Q: What surface of the target does this antibody Fv cover?

A: The target is a helix-turn-helix protein from Eubacteriales. The Fv lies across a mostly helical face and its adjoining loops, where hydrophobic side chains sit among polar and acidic ones. Every structure here, and every verdict on binding, is computed rather than measured.

Q: The target sequence is: MENKFASRLKILRMSHRMTQDQVANYLGASRQAIANYEHGKRECGIDSLIMLSDLFGVTVDYLVGHSDEKN

The starting design is: VH: QVQLQQSGPRLVRPSQTLSLTCAISGDSITESLIFWSWIRQSPSRGLEWLGRTRYNDRWRNDYAVSVKSRITVNPDTSRNQFTLQLNSVTPEDTALYYCARGNVLNSAFDIWGQGTLVTVSS VL: QSALTQPASVSGSPGQSITISCTGTSSDVRNLNNVSWYQQHPDKAPKVLLYEVSKRPSGVSSRFSGSKSGNTASLTISGLQAEDQADYHCSSRALYRRLVFGGGTKLTVL

The predicted pose of the binder on its target:
Amino acid sequence: MENKFASRLKILRMSHRMTQDQVANYLGASRQAIANYEHGKRECGIDSLIMLSDLFGVTVDYLVGHSDEKN
Amino acid sequence: QVQLQQSGPRLVRPSQTLSLTCAISGDSITESLIFWSWIRQSPSRGLEWLGRTRYNDRWRNDYAVSVKSRITVNPDTSRNQFTLQLNSVTPEDTALYYCARGNVLNSAFDIWGQGTLVTVSS
Amino acid sequence: QSALTQPASVSGSPGQSITISCTGTSSDVRNLNNVSWYQQHPDKAPKVLLYEVSKRPSGVSSRFSGSKSGNTASLTISGLQAEDQADYHCSSRALYRRLVFGGGTKLTVL
């Protein structure tokens, strides 16, 4: 099963020139949690998905791989 | 050095549209990880965030619930400025209006305009 | 109804330390990791004192410090000086790309 959340989170973070620590602080999570998300080891909760959608200006559907349309 | 310069009328009649302009110097309105906001201040409500515009591959606007039905924030890249439009004003919209630059990562407003006192009365 | 609650006023004497609180009361404020503090002198625009709870911009005195515990962020001013007499505002991110301010706190230096 393809984990588009992990790859899309990493690509979005890097393309916006953000560190894992910056995203972690934004979410109220640890840097290790962001690393786990980006390596596909864990998934974030609904609250964090909404916050990530807000941060990167993309839809939740895009983040979770339900759509390839960012908007 | 980034500066925000405000302009616009200081007296608006009830039911009309309040319009203010914020001109940006020393920075681009399309600067990455930056958003551009309108904030107002009154004795009864203190500081009140009204809305913002942000460029990230496209323009995205966000508005406070209290004014969402009446507000528009319009960016203008050719003039490097952004505007506030607040429709159907009442005396309760009388306030000192600020524009401000904010950071998307931490939501801090690090640069503020000088402020414009707008009175809504007959 | 404010998503952030501050005391209306605080006072202290020169040389003392004071603390101003900012408490999240709305479910739309998920955490206080992005609390900012602003100082506002009469007839002046607000000036950022702290961001991300405790970070100081260049040029802000180390007498200003910030912390958080639970749903409350705190601004502490040590070694109070007459020029610290001002209004102090906290702000935070809220859900759905919104931002909120506290009601403000008037600091009087006696």
């Amino acid at each position: 099963m393809e984990n588009k959340f992990a790859s899309r989170l990493k690509i979005l973070r890097m393309s916006h020139r953000m560190t894992q620590d910056q995203v972690a602080n934004y979410l109220g999570a640890s840097r290790q949690a962001i690393a786990n998300y980006e390596h596909g080891k864990r998934e974030c909760g609904i609250d964090s998905l909404i916050m990530l959608s807000d941060l990167f200006g993309v839809t939740v559907d895009y983040l979770v791989g339900h759509s390839d349309e960012k908007n | 050095q980034v500066q925000l310069q405000q302009s616009g009328p200081r007296l608006v009649r009830p039911s009309q549209t309040l319009s203010l302009t914020c001109a940006i110097s020393g920075d681009s309105i399309t600067e990455s990880l930056i958003f551009w906001s309108w904030i107002r201040q009154s004795p009864s409500r203190g500081l009140e965030w009204l809305g913002r515009t942000r460029y990230n591959d496209r323009w995205r606007n966000d508005y406070a619930v209290s004014v969402k039905s009446r507000i528009t924030v319009n960016p203008d890249t050719s003039r490097n400025q952004f505007t506030l439009q607040l429709n159907s004003v009442t005396p309760e919209d009388t306030a000192l209006y600020y524009c401000a630059r904010g950071n998307v990562l931490n939501s801090a407003f690090d640069i503020w305009g000088q402020g414009t006192l707008v009175t809504v009365s007959s | 109804q404010s998503a952030l609650t501050q005391p209306a006023s605080v006072s202290g004497s020169p040389g003392q330390s004071i603390t101003i609180s900012c408490t999240g009361t709305s479910s739309d404020v998920r955490n206080l990791n992005n609390v900012s503090w602003y100082q506002q002198h009469p007839d002046k625009a607000p000036k950022v004192l702290l961001y991300e709870v405790s970070k100081r911009p260049s040029g802000v005195s180390s007498r200003f410090s910030g912390s958080k515990s639970g749903n409350t962020a705190s601004l502490t001013i040590s070694g109070l000086q007459a020029e610290d007499q001002a209004d102090y505002h906290c702000s935070s991110r809220a859900l759905y790309r919104r931002l909120v301010f506290g009601g403000g706190t008037k600091l009087t230096v006696l």

How are the residues named?

A: H: and L: mark the binder's heavy and light chains, and target residues have no prefix. Numbering is sequential along each chain.

Q: The first step is H:R54F in CDR-H2, where the arginine hydrogen-bonds to the backbone of L55. Does it bring about stronger binding than the start?

A: No, predicted binding roughly matches it, so the start remains the running best. The phenylalanine finds no lasting contact, H:R58 leaves N71, and L:R97 loses its salt bridge to D54. The contacts do not explain why these losses cost so little.

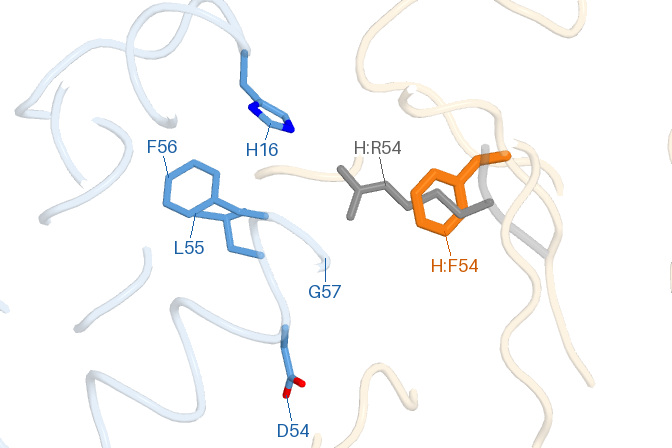
H:R54F near D54, L55 and F56, with the old side chain gray, the new one orange and target residues blue. Throughout, dashed lines are the polar contacts of just the one model drawn; only those that persist from model to model count as bonds in the text.

Q: H:L105 in CDR-H3 rests on M18 and Q22, L:N33 in CDR-L1 grazes G28, and L:R93 in CDR-L3 lies against Y26. How do H:L105F, L:N33S and L:R93K together look for binding?

A: Poor; predicted binding deteriorates sharply, and the changes are dropped. No reliable pose emerges, so there are no new contacts to read. The ring may be too bulky beside M18, but any of the changes could be responsible.

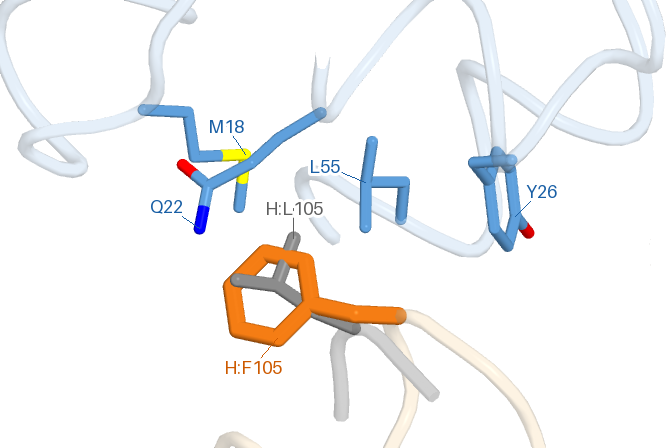
H:L105F with target residues M18, Q22, Y26 and L55.

Q: H:L33 in CDR-H1 leans on M18. Is it correct to say that H:L33N outperforms the running best?

A: Correct; it is predicted to do so by a wide margin, and it becomes the running best. The asparagine hydrogen-bonds to the backbone of H16, while H:L105 now also reaches L55. A small amide that pairs with the backbone seems to suit this spot better than a hydrophobic side chain.

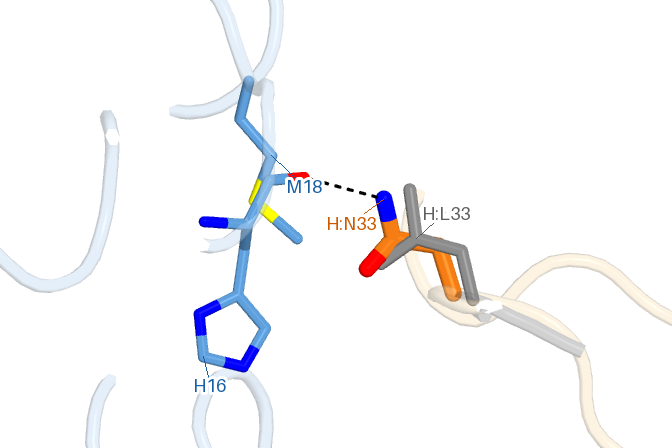
H:L33N with target residues H16 and M18.

Q: H:N56 in CDR-H2 hydrogen-bonds to H16 and the F56 backbone. In CDR-H3, H:V104 brushes M18, Y26 and L55, and H:L105 sits against M18, Q22 and L55. Does combining H:N56T, H:V104L and H:L105V enhance binding?

A: No, it greatly reduces predicted binding and is set aside. H:T56 only skims H16, without the hydrogen bonds. H:L104 settles on L55, while H:V105 keeps just M18 and Q22. The lost bonds or the rearranged hydrophobic packing could be the cause.

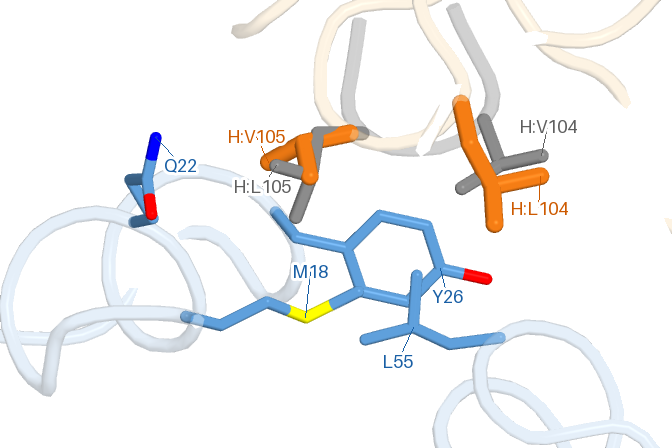
H:L105V and H:V104L with target residues M18, Q22, Y26 and L55.

Q: H:N33 bonds to the H16 backbone, and H:N56 to H16 and the F56 backbone. What is the net effect of H:N33L with H:N56K?

A: A large net loss in predicted binding, so both asparagines stay. The lysine still bonds to H16 and lies against it and F56, and L:E52 presses on N25. The leucine returns to M18 and gives up the backbone bond. Undoing the earlier gain could account for the loss, leaving the lysine's effect unclear.

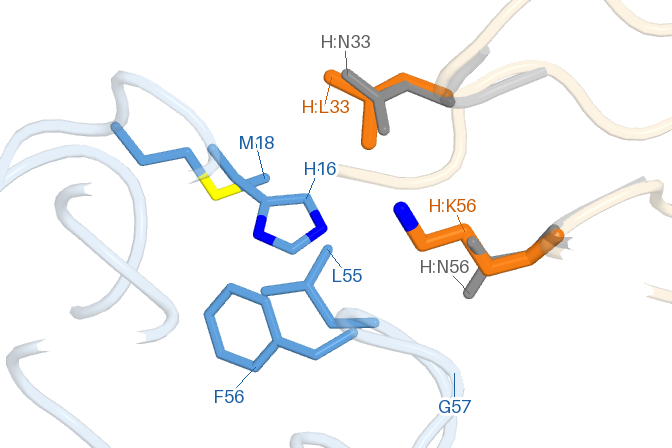
H:N56K and H:N33L near H16, M18 and F56, with the old binder laid onto the new pose.

Q: Does H:N33H alone, replacing the same partner of the H16 backbone, bring about stronger binding?

A: No, modelled binding weakens greatly, and asparagine stays. Histidine keeps the backbone bond and adds contact with M18, so the contacts alone do not explain the drop. Perhaps the larger ring fits awkwardly, and size matters as well as the bond.

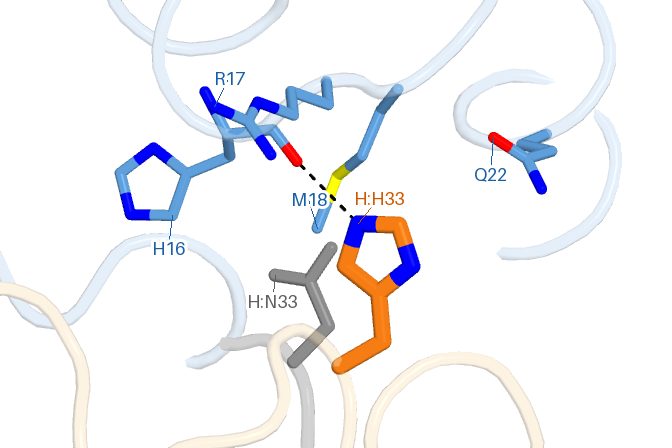
H:N33H with target residues H16, R17, M18 and Q22.

Q: H:N56 bonds to H16 and the F56 backbone, whereas H:S107 in CDR-H3 and L:N34 in CDR-L1 have no stable contact. How do H:N56T, H:S107F and L:N34L look?

A: Promising: predicted binding improves, and all three enter the running best. H:F107 and L:L34 both pack against Y26, taking over from L:R93, while H:T56 merely grazes F56. H:D57 gains a hydrogen bond to N71, and L:N33 to the N25 backbone. Hydrophobic cover for the tyrosine ring is the likely benefit, though no single change can be credited.

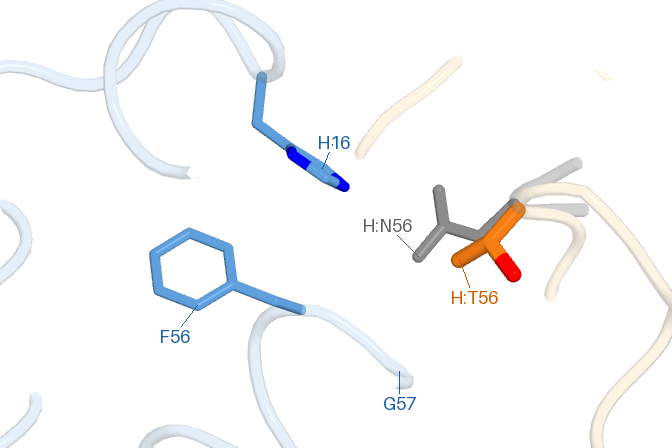
H:N56T with target residues H16, F56 and G57.

Q: H:R54 now hydrogen-bonds to the backbones of D54 and L55. Is it correct that H:R54W outperforms the running best?

A: Incorrect; it is predicted to underperform badly, and arginine stays. Tryptophan hardly reaches either residue. Bonds to N71 and the Y26 backbone disappear, although L:R93 meets M51 and the L:Y96 backbone bonds to D54. Since phenylalanine is tolerated in the starting design, either tryptophan's bulk is the problem or the arginine matters more in this interface.

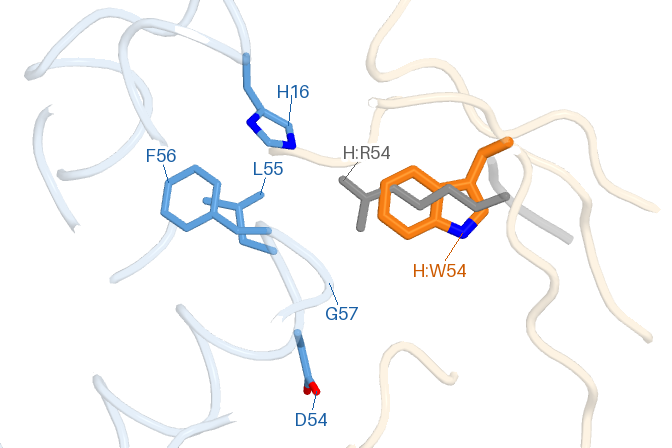
H:R54W with target residues H16, D54, L55 and F56.

Q: H:N33 holds the H16 backbone, and H:F107 and L:L34 cover Y26. Does the variant with H:N33L, H:F107G and L:L34N enhance binding?

A: No, computed binding falls steeply, and nothing is kept. H:L33 moves onto M18, glycine makes no lasting contact, and L:N34 only brushes N25 and Y26. L:R93 packs against Y26 again, but bonds to the N25 and Y26 backbones go, as does that from H:R60 to N71. Losing both the H16 bond and the hydrophobic cover probably explains the fall.

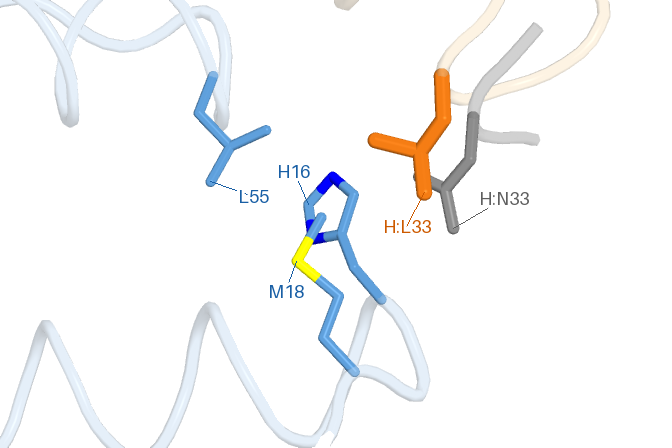
H:N33L with target residues H16, M18 and L55.

Q: H:N33 and L:N33 bond to the backbones of H16 and N25 respectively, and L:L34 touches Y26. What is the net effect of H:N33F, L:N33Y and L:L34N?

A: A large predicted loss, leaving the running best unchanged. H:F33 lies on M18 and L55, L:Y33 lies on G28, and L:N34 bonds to the N25 backbone. L:R93 gains contacts, including a salt bridge to D47, while the heavy chain loses its bonds to N71 and its packing on Q22. The new contacts apparently cannot replace those given up.

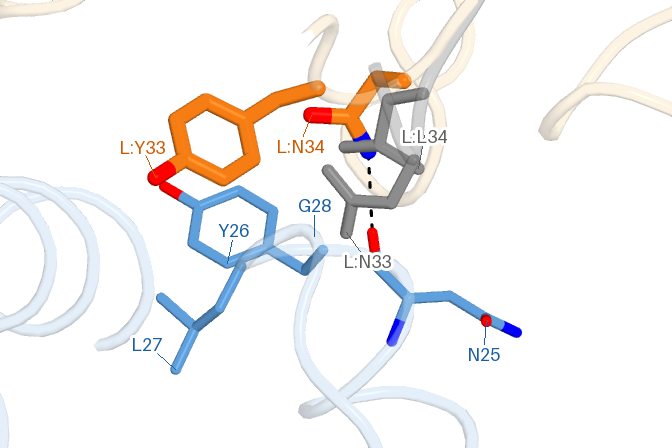
L:N33Y and L:L34N near N25, Y26 and G28, with the old binder laid onto the new pose.

Q: H:R54 bonds to the D54 and L55 backbones, H:R58 rests on N71, and H:L105 spans M18, Q22 and L55. Do H:R54G, H:R58T and H:L105Y bring about stronger binding?

A: No, binding is expected to weaken greatly, so none is carried forward. H:G54 and H:T58 lose their hold on the target, and H:Y105 retains only M18. The pose shifts, giving CDR-L1 new contacts but breaking the bond from L:E52 to N25. Removing long arginines while enlarging the leucine may unseat the binder.

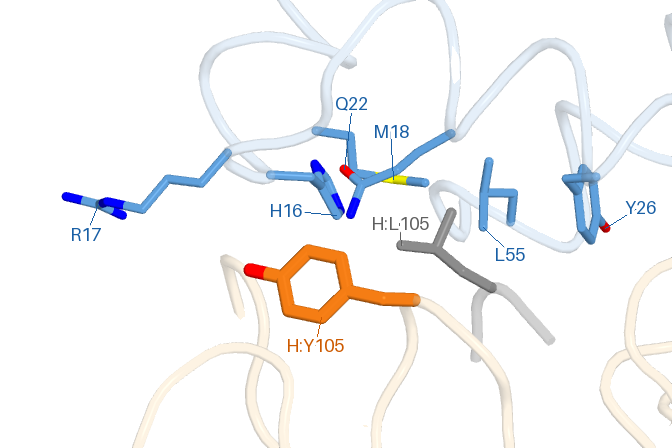
H:L105Y with target residues M18, Q22, Y26 and L55.

Q: L:Y96 in CDR-L3 has no consistent contact with the target. How does L:Y96L look?

A: Unremarkable, with predicted binding about unchanged, so tyrosine stays. Leucine does not engage the target either, which probably explains why the swap matters little here.

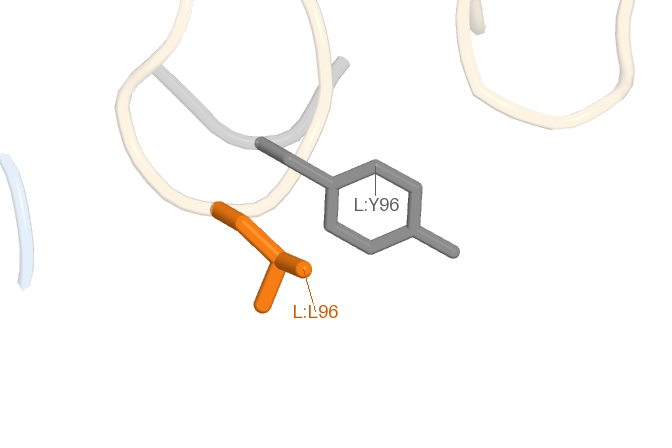
L:Y96L, with no target residue close enough to be drawn.

Q: In CDR-H2, H:D57 bonds to N71, and H:R60 to N71 and the G57 backbone. H:L105 still contacts M18, Q22 and L55. Is it correct that H:D57R, H:R60F and H:L105D together outperform the running best?

A: Incorrect; the variant is predicted to fall far short and is dropped. Its pose is too uncertain to interpret. Burying an aspartate beside methionine and leucine is plausibly costly, but the CDR-H2 changes could also contribute.

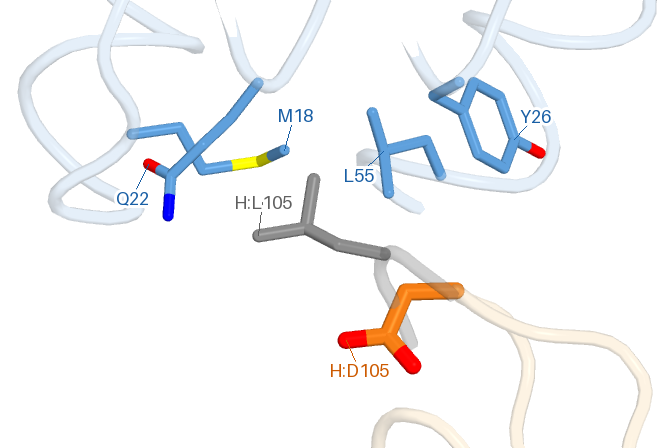
H:L105D with target residues M18, Q22, Y26 and L55.

Q: Neither H:S32 in CDR-H1 nor L:L95 in CDR-L3 keeps contact with the target. Does H:S32D with L:L95G enhance binding?

A: Yes, it enhances predicted binding and becomes the running best. The aspartate lies against H16 and hydrogen-bonds to it, a natural pairing for a carboxylate and histidine. Glycine makes no stable contact, but neighbouring L:Y96 now bonds to D47 and rests on I50. H:V104 also settles on L55, while L:N33 loses its N25 bond. Glycine may let CDR-L3 reposition, though the shares of the two changes cannot be separated.

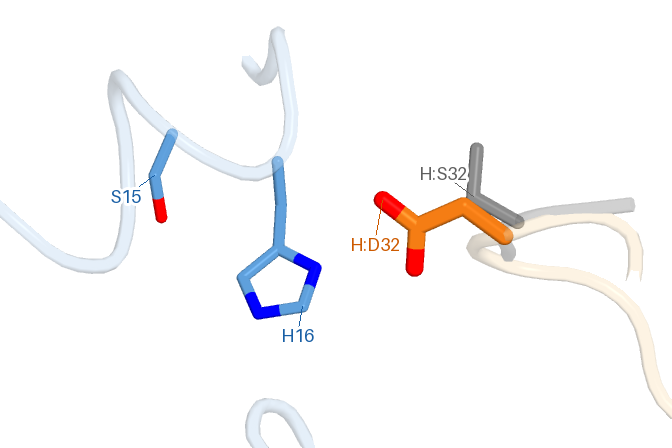
H:S32D with target residues S15 and H16.

Q: H:D32 now holds H16, and L:Y96 contacts D47, I50 and M51. What is the net effect of H:D32S with L:Y96L?

A: A net loss in predicted binding, so the running best stands. Serine lets go of H16, and leucine keeps I50 and M51 but has no hydroxyl to offer D47. Either lost bond may matter: L:Y96L is neutral in the earlier setting, but there the tyrosine is not engaged.

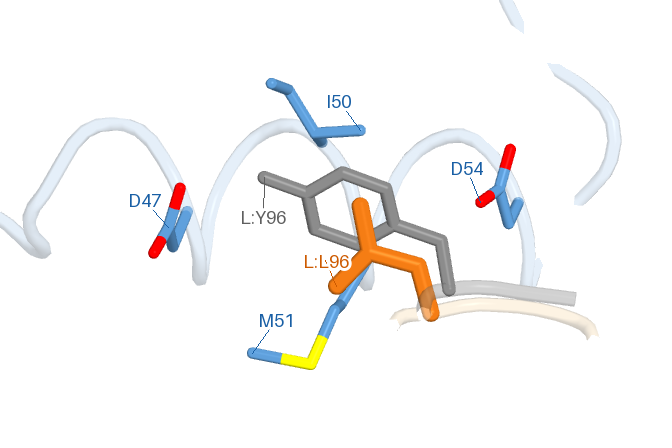
L:Y96L with target residues D47, I50, M51 and D54.

Q: Which design is best overall?

A: The one carrying H:S32D, H:L33N, H:N56T, H:S107F, L:N34L and L:L95G. It is predicted to bind far better than the start, with a confidently modelled interface.

Its sequence is: VH: QVQLQQSGPRLVRPSQTLSLTCAISGDSITEDNIFWSWIRQSPSRGLEWLGRTRYTDRWRNDYAVSVKSRITVNPDTSRNQFTLQLNSVTPEDTALYYCARGNVLNFAFDIWGQGTLVTVSS VL: QSALTQPASVSGSPGQSITISCTGTSSDVRNLNLVSWYQQHPDKAPKVLLYEVSKRPSGVSSRFSGSKSGNTASLTISGLQAEDQADYHCSSRAGYRRLVFGGGTKLTVL

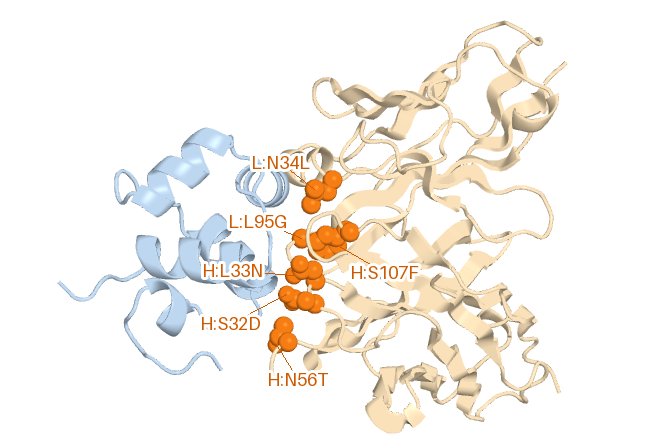
The whole final complex, with the target pale blue, the binder pale orange and side chains that differ from the start as orange spheres.

Q: What does this target want from a binder?

A: The predictions favor compact polar partners for H16: asparagine at H:33, the clearest single gain, and probably aspartate at H:32. They favor hydrophobic cover over M18, Y26 and L55, supplied by H:V104, H:L105, H:F107 and L:L34. Around that patch, the best design places polar groups: H:R54 bonds to the D54 and L55 backbones, L:E52 to N25, and L:R93 to the Y26 backbone, while L:R97 forms a salt bridge with D54. With glycine beside it, L:Y96 offers its ring to I50 and M51 and a hydrogen bond to D47.

The predictions disfavor leucine or rings at H:33, tryptophan at H:54, and probably uncovering Y26. Every variant replacing H:L105 also fares far worse, though always alongside other changes, so leucine is the safest choice there.